# An antibody Fv against an Acetobacter DUF3363 protein

The starting design is an antibody Fv that sits across an arginine-rich helix and a neighbouring strand of its target, a DUF3363 domain-containing protein from Acetobacter tropicalis.

Target sequence: MVAVGPEVAGPRPADREIVSVASRDGVYRADAHLAHARSMPRIPGGDANTYVASHVRRLEALRRAGVVERIEDGRWQIPGDYLERAAA

Starting design: VH: QVQLQESGPGLVKPSETLSLTCTVSGGSVSSYKWSWIRQPPGKGLEWIGYISGSGTTYYNPSLKSRVTISVDTAKNQFSLNLNSVTAADTAVYYCARTDRVRSSSGFVQIVIDVWGQGTPVTVSS VL: DIVMTQSPLSLPVTPGEPASMSCRSSQSLLDDDGNNFLDWYLQKPGQSPQLLIYLASDRFSGVSDRFSGSGSGTNFTLKISRVEAEDVGVYYCMQRFEEPLTFGPGTKVDIK

Predicted structure:
Amino acid sequence: MVAVGPEVAGPRPADREIVSVASRDGVYRADAHLAHARSMPRIPGGDANTYVASHVRRLEALRRAGVVERIEDGRWQIPGDYLERAAA
Amino acid sequence: QVQLQESGPGLVKPSETLSLTCTVSGGSVSSYKWSWIRQPPGKGLEWIGYISGSGTTYYNPSLKSRVTISVDTAKNQFSLNLNSVTAADTAVYYCARTDRVRSSSGFVQIVIDVWGQGTPVTVSS
Amino acid sequence: DIVMTQSPLSLPVTPGEPASMSCRSSQSLLDDDGNNFLDWYLQKPGQSPQLLIYLASDRFSGVSDRFSGSGSGTNFTLKISRVEAEDVGVYYCMQRFEEPLTFGPGTKVDIK
């Protein structure tokens, strides 16, 4: 089934990276993701800052939809049910 | 039907702490985000801050040093403390619920959809 | 903070006629998915505010189809197709693109 309109709240394939970077407490940390991206042998798009920024924009869309909460600048709490669906 | 009722003293002296409570009925305080919003006499609306059911808070930077919002799940209430008040804090104070609705495109969104009736607070010596 | 402005601040109306009011934001409220995070509220005399429109153009449940919202980015419009006496009050726009949530100063709608 193809969604007709934009699907902000549902898991997307890109969310697997967000989930993989989140710590055991379910918190995505942009500085930790940037450090991880800089350690990668190949970064999609070639630039770690741009790569991480695209994931932060995804998190902000999820925040506006009420799926995640921003704890402070650069940190988002991801609820466990979303973590499970996005990791699958 | 979720209903919200503000309570607290209507008169507070300068330099003291304003304390208000919002009692939630018809729903659980844990299930939503909750805002405090105020309106000085004859003026517009100012958002004070919100608290989520998980306890995460966001405060308006103009008030952040003086404001605390908290939740009491046992009493199904959330509260506002505003320290060191002045006459500029005289206003009607509203509590409000933020809840999920669907857009016309099927998106889930969060909106402020239910407001309490408001409680007037005067700061006067 | 995102500054919201509204015009006119006072809007006298005649029942049965259309009315229109504007809201502007100091930065775009449009996200990458094409949603404008702009909501409209009506505060009738002696009442608390009530939600009319969210995401610039979506009517909240129970709101008359006489109300319509439009606009994108930094410029938004609320229209009432046929004003009724019960529409009197102050109309506020509010942005929820980012915290702190901010309201415009309001457009006061009164019968002429």

Binder residues carry H: or L: for the heavy or light chain, and target residues have no prefix. Numbering is sequential along each chain.

The light chain faces the arginines. L:Asp32 pairs with Arg57, L:Asp33 with Arg12, and L:Glu99 with Arg63 and Arg70. L:Phe37 and L:Phe97 rest against Arg64, and the L:Phe97 backbone hydrogen-bonds to Arg63 and Arg64.

On the strand, H:Ser52, H:Ser54 and H:Thr56 hydrogen-bond to Glu69, while H:Tyr58 lies against Arg70. From CDR-H3, H:Arg100 bonds to the Gly66 backbone, H:Ile110 touches Arg64 and Gly66, and H:Phe107 covers Pro6, Glu7 and Val8.

All structures and outcomes here are computed, not measured: each reflects how a structure prediction model judges the interface. Each variant is compared with its parent, the best design up to that point.

## The strand and the outer loops

H:S52D/H:I110Y scores far below the parent. The model cannot place the variant reliably. Aspartate puts a negative charge where serine bonded to the acidic Glu69, and tyrosine adds a large ring beside Arg64 and Gly66. Either repulsion or crowding could be responsible.

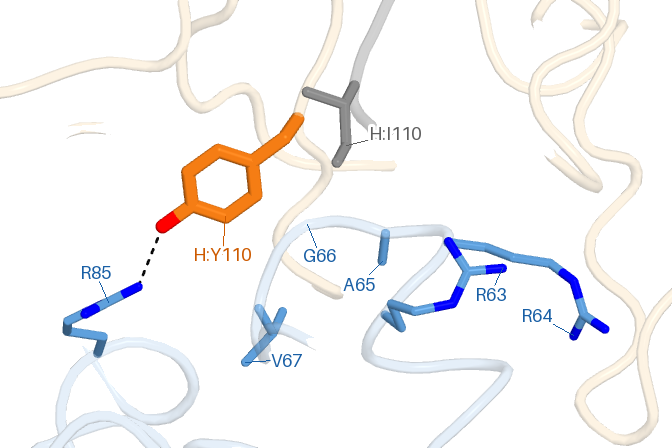
H:I110Y beside Arg63 to Val67 and Arg85, with the old side chain gray, the new one orange and target residues blue. Here and below, any dashes link polar atoms that lie close in one sampled model; some don't hold up in repeat predictions, and the text doesn't count them.

With H:Y58H, predicted binding is essentially unchanged. Histidine lies against Arg70 as tyrosine did and adds a hydrogen bond to its backbone, but the pose shifts and H:Phe107 loses Val8. Gain and loss may cancel, and the parent keeps tyrosine.

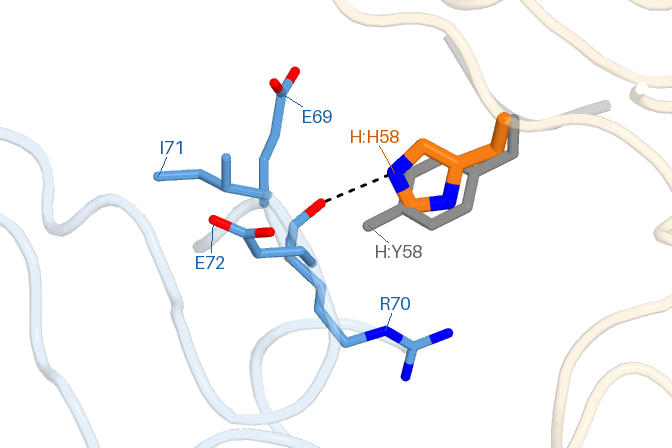
H:Y58H alongside Glu69, Arg70, Ile71 and Glu72.

L:D33V sharply reduces predicted binding. Valine cannot replace the aspartate's salt bridge to Arg12, and no dependable pose emerges. Negative charge in CDR-L1 probably suits this basic surface.

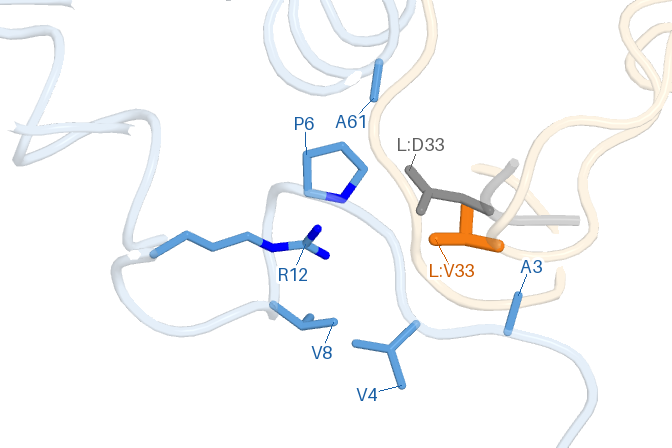
L:D33V with Arg12, Ala61 and nearby N-terminal residues of the target.

H:S105V scores below the parent. This CDR-H3 serine has no stable contact with the target, so lost contacts do not explain why the pose becomes uncertain. Valine may alter the loop's preferred shape.

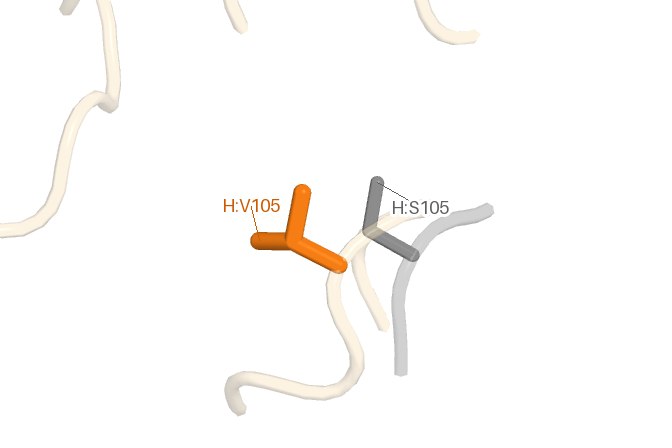
H:S105V, with no target residue close enough to be drawn.

## Around Arg64

L:R96S improves predicted binding. The CDR-L3 arginine only grazed Arg64, and serine just brushes Arg63 and Arg64. Elsewhere, H:Ile110 gains a backbone-to-backbone hydrogen bond with Arg64 and lets go of Gly66, while the H:Ser54 bond to Glu69 and the H:Phe107 contact with Glu7 disappear. Removing a long, positive side chain may let the helix settle in more comfortably. This variant becomes the parent.

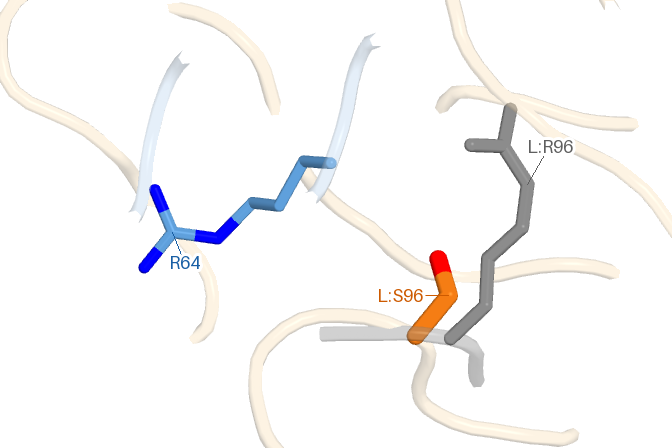
L:R96S next to Arg64.

L:F37V falls far below this new parent. Phenylalanine offered Arg64 a broad aromatic face, a good partner for an arginine side chain. The small valine offers nothing similar, and the complex is no longer confidently modelled.

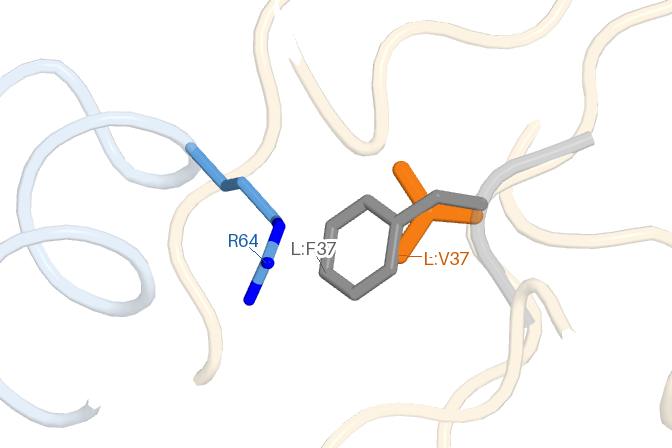
L:F37V near Arg64, overlaid on the earlier design's pose.

For H:Y50L/L:S96D, predicted binding is greatly reduced. In the parent, H:Tyr50 hydrogen-bonds to the Arg70 backbone, which leucine's side chain cannot do. Aspartate might seem a natural neighbour for Arg63 and Arg64, but with both changes present and no reliable pose, its own effect is unknown.

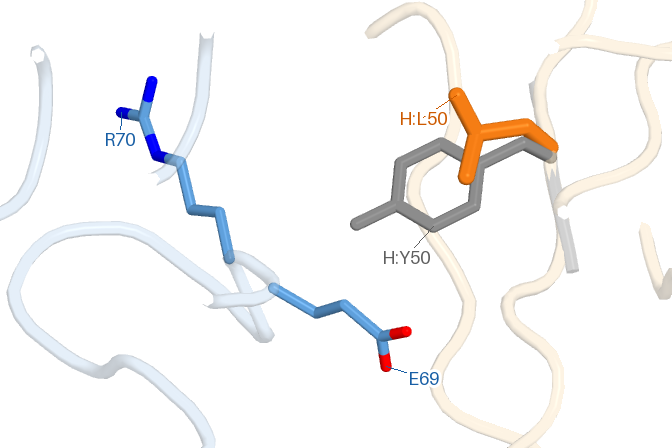
H:Y50L near Glu69 and Arg70, overlaid on the earlier design's pose.

L:F37L also scores far below the parent. Leucine is closer than valine to phenylalanine in size, yet the pose is again uncertain. Arg64 seems to need the flat ring more than general hydrophobic bulk.

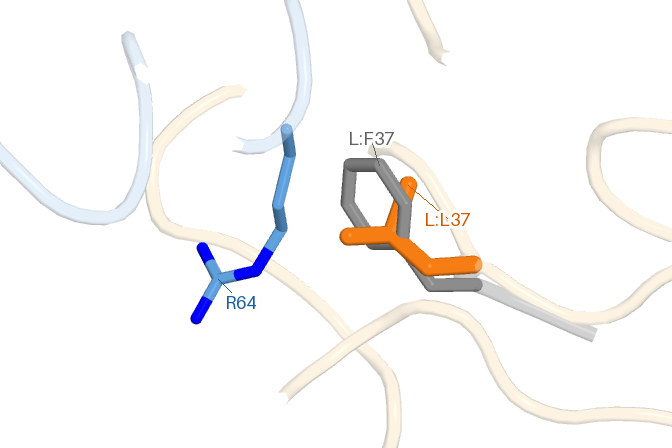
L:F37L near Arg64, overlaid on the earlier design's pose.

## CDR-H3 and CDR-L1 at the end of the helix

H:I110R cuts predicted binding steeply. Isoleucine held its backbone against that of Arg64, whereas the variant finds no settled position. Arginine could in principle make the same backbone bond, so its length or its charge beside Arg63 and Arg64 is the likely problem.

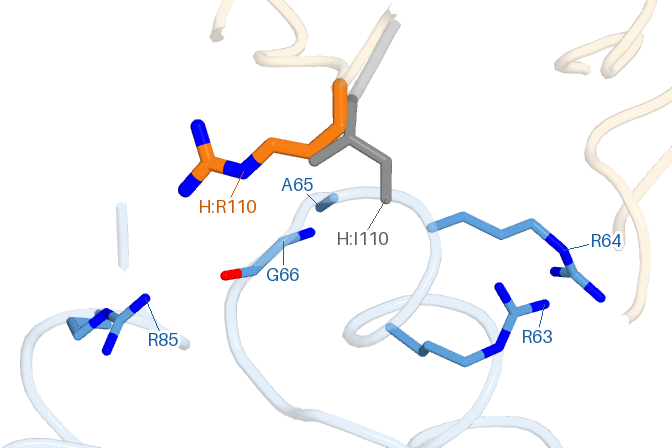
H:I110R near Arg63 to Gly66 and Arg85, overlaid on the earlier design's pose.

H:I110V/L:F37M lands far below the parent. Both residues contacted Arg64, and the model cannot confidently dock the variant. Loss of the L:Phe37 ring could be enough, so this says little about valine at H:110.

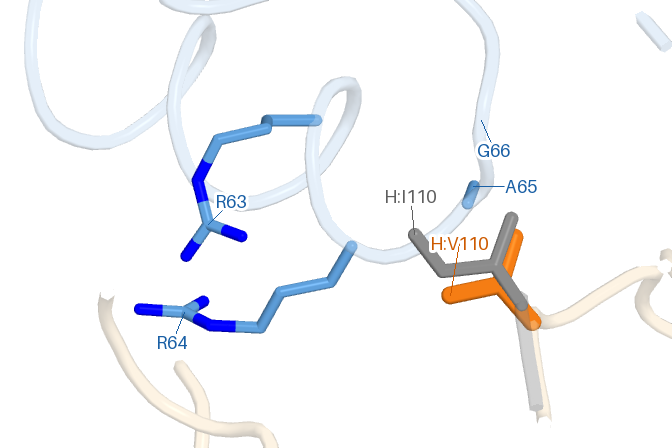
H:I110V near Arg63 to Gly66, overlaid on the earlier design's pose.

Predicted binding is likewise much reduced by L:D32N/L:F37L. Asparagine removes the charge that paired with Arg57, and leucine removes the ring beside Arg64, leaving no trustworthy pose. Since L:F37L alone already causes a large drop, the cost of L:D32N cannot be read here.

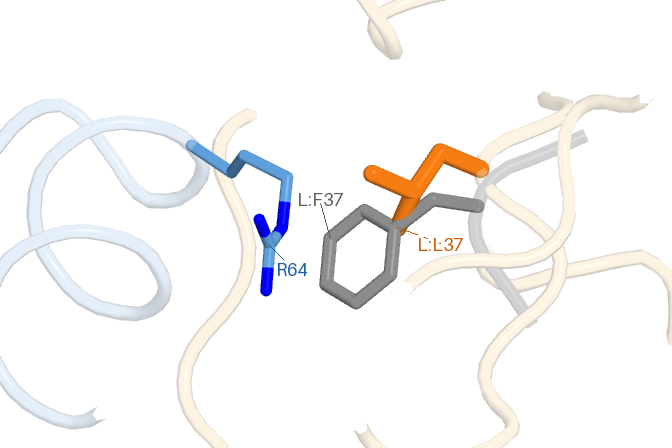
L:F37L beside Arg64 in the double variant.

H:I110N scores far below the parent. Asparagine is about the size of isoleucine, but it is polar and branches farther from the backbone. With the pose uncertain, the bond to Arg64 can no longer be confirmed.

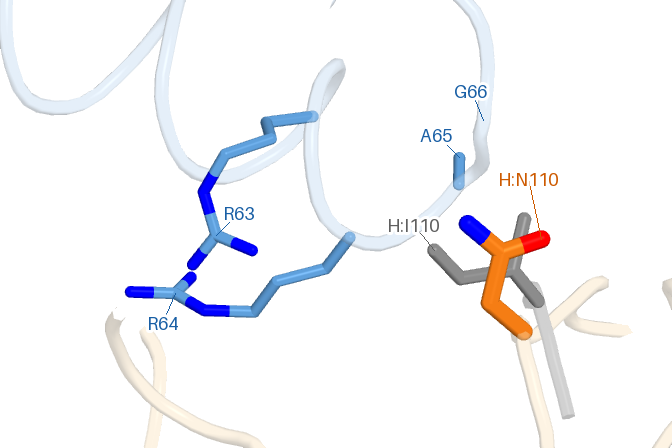
H:I110N with Arg63, Arg64, Ala65 and Gly66.

H:I110T leaves predicted binding about level. Threonine preserves the backbone-to-backbone bond with Arg64 and adds a side-chain hydrogen bond to the same backbone. Polarity is therefore tolerated. Threonine and isoleucine both branch at the beta carbon, which may hold the loop in a suitable shape. The parent retains isoleucine.

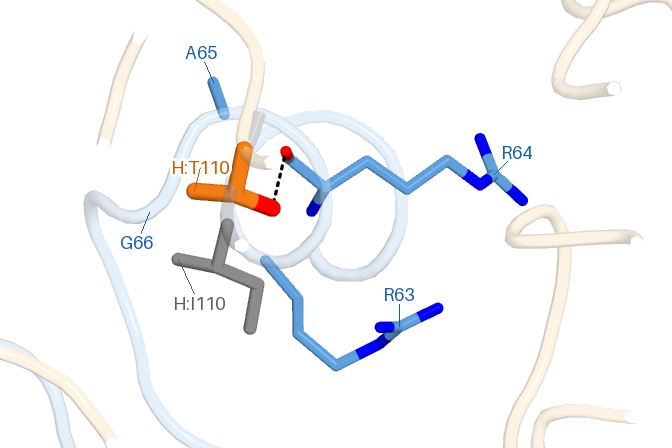
H:I110T with Arg63, Arg64, Ala65 and Gly66.

## The rim of the interface and Glu69

With H:K33N, predicted binding drops a long way. The CDR-H1 lysine only skims Val68 and Glu69, yet without it the model cannot settle on a pose. Its positive charge may complement Glu69 even without a close pairing.

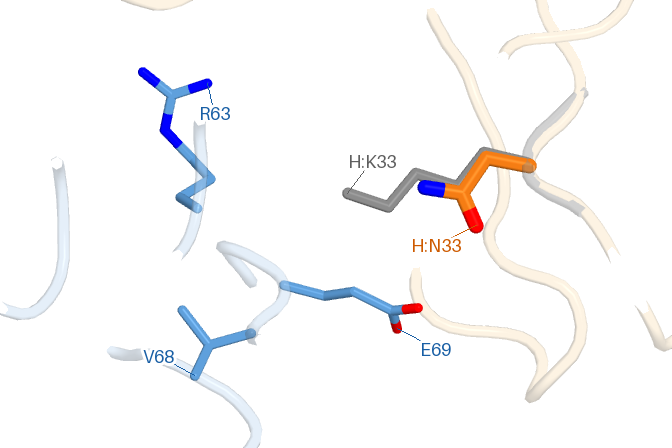
H:K33N near Arg63, Val68 and Glu69, overlaid on the earlier design's pose.

H:T57Q/L:D31W scores far below the parent. H:Thr57 was at the fringe of Arg70 and Ile71, and L:Asp31 at the fringe of Arg64. These faint contacts do not explain the loss of a reliable pose, though trading an acid for bulky tryptophan beside the basic helix is a plausible cause.

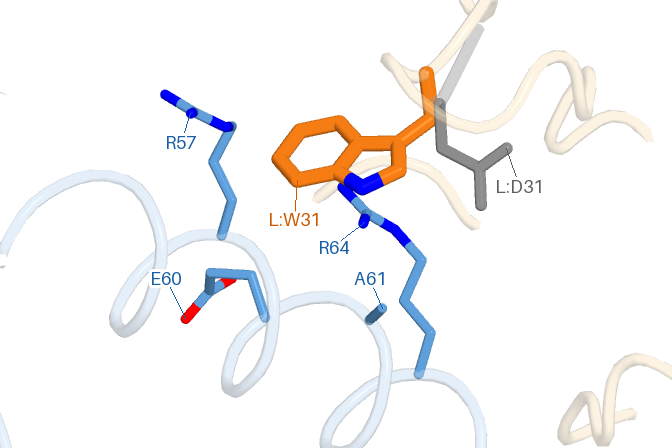
L:D31W with Arg57, Glu60, Ala61 and Arg64.

H:Q109I scores above the parent. Glutamine and isoleucine both make only glancing contact with Arg64 and Ala65, so the contacts offer no explanation. Another beta-branched residue might steady CDR-H3 next to H:Ile110. The change is carried forward.

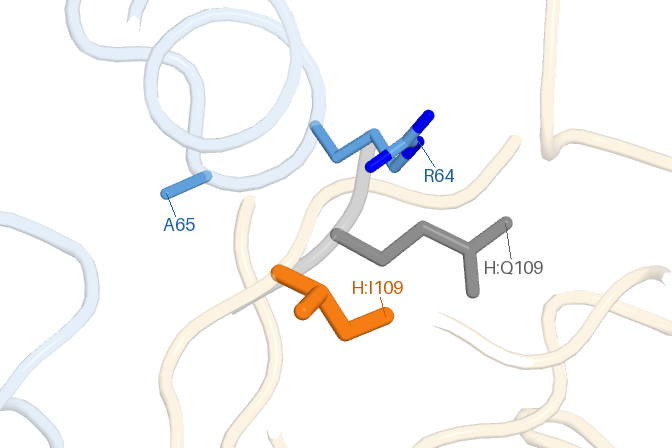
H:Q109I beside Arg64 and Ala65.

Predicted binding is improved by H:Y50W/H:V108R. Tryptophan gives up the tyrosine's bond to the Arg70 backbone and lightly touches Arg63, while arginine, like valine before it, only grazes Ala65. The pose shifts: H:Lys33 now forms a salt bridge with Glu69, and H:Ser52 and H:Thr56 lose their hydrogen bonds to that glutamate, though H:Ser52 now rests against it. The new charge pair may outweigh the lost bonds, but neither change can be credited alone. Both enter the parent.

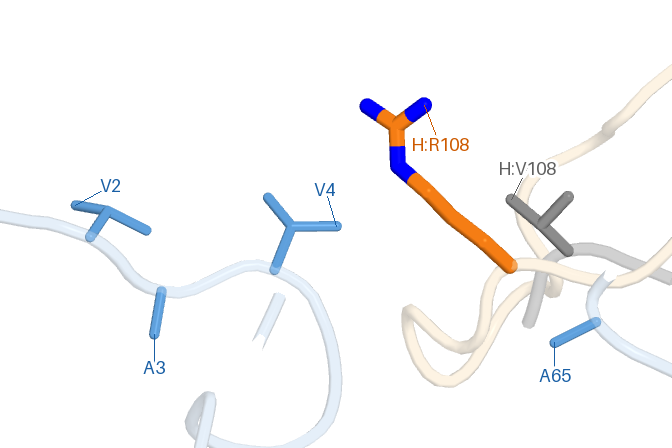
H:V108R with Val2, Ala3, Val4 and Ala65.

H:K33A reduces predicted binding heavily. Alanine removes the salt bridge to Glu69, and the pose becomes unreliable. Together with the asparagine result, this suggests a need for a long, positive side chain here.

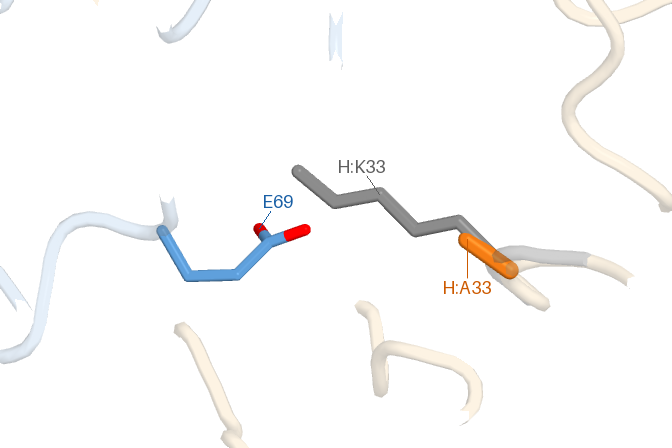
H:K33A near Glu69, overlaid on the earlier design's pose.

## The complex as a whole

The best design carries L:R96S, H:Q109I and H:Y50W/H:V108R. It scores far above the starting design, and its interface is confidently predicted.

Final design: VH: QVQLQESGPGLVKPSETLSLTCTVSGGSVSSYKWSWIRQPPGKGLEWIGWISGSGTTYYNPSLKSRVTISVDTAKNQFSLNLNSVTAADTAVYYCARTDRVRSSSGFRIIVIDVWGQGTPVTVSS VL: DIVMTQSPLSLPVTPGEPASMSCRSSQSLLDDDGNNFLDWYLQKPGQSPQLLIYLASDRFSGVSDRFSGSGSGTNFTLKISRVEAEDVGVYYCMQSFEEPLTFGPGTKVDIK

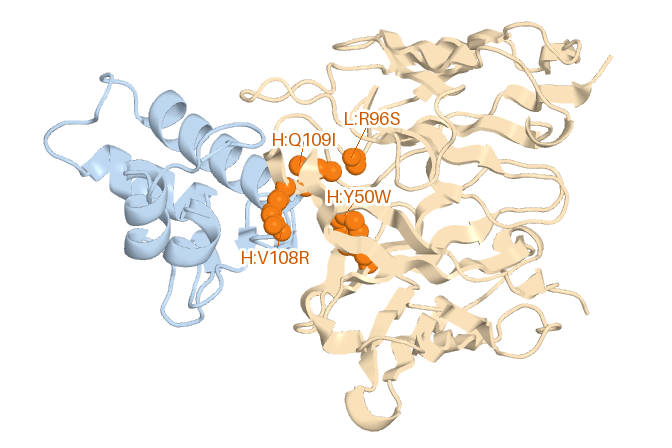
The whole final complex, with the target pale blue, the binder pale orange and side chains that differ from the start shown as orange spheres.

## What this target wants

The predictions favor an interface centred on Arg64, with the rings of L:Phe37 and L:Phe97 against it and backbone hydrogen bonds from L:Phe97 and H:Ile110. Position L:37 appears to need its aromatic ring. H:110 suits a compact, beta-branched residue, with isoleucine and threonine scoring alike.

They also favor complementary charges on either side: H:Lys33 at Glu69 and L:Asp32 at Arg57. L:Asp33 is worth keeping, although its Arg12 salt bridge is not among the final contacts. Along the strand, H:Ser52 and H:Thr56 touch Glu69, and H:58 accepts tyrosine or histidine against Arg70. L:Glu99 lies against Arg63 and Arg70, and H:Arg100 bonds to the Ala65 backbone.

The predicted gains come from changes at the edges of this core: serine at L:96, isoleucine at H:109, and tryptophan at H:50 together with arginine at H:108. The changes to avoid are aliphatic replacements for L:Phe37, arginine or asparagine at H:110, valine at L:33 or H:105, and short neutral residues at H:33.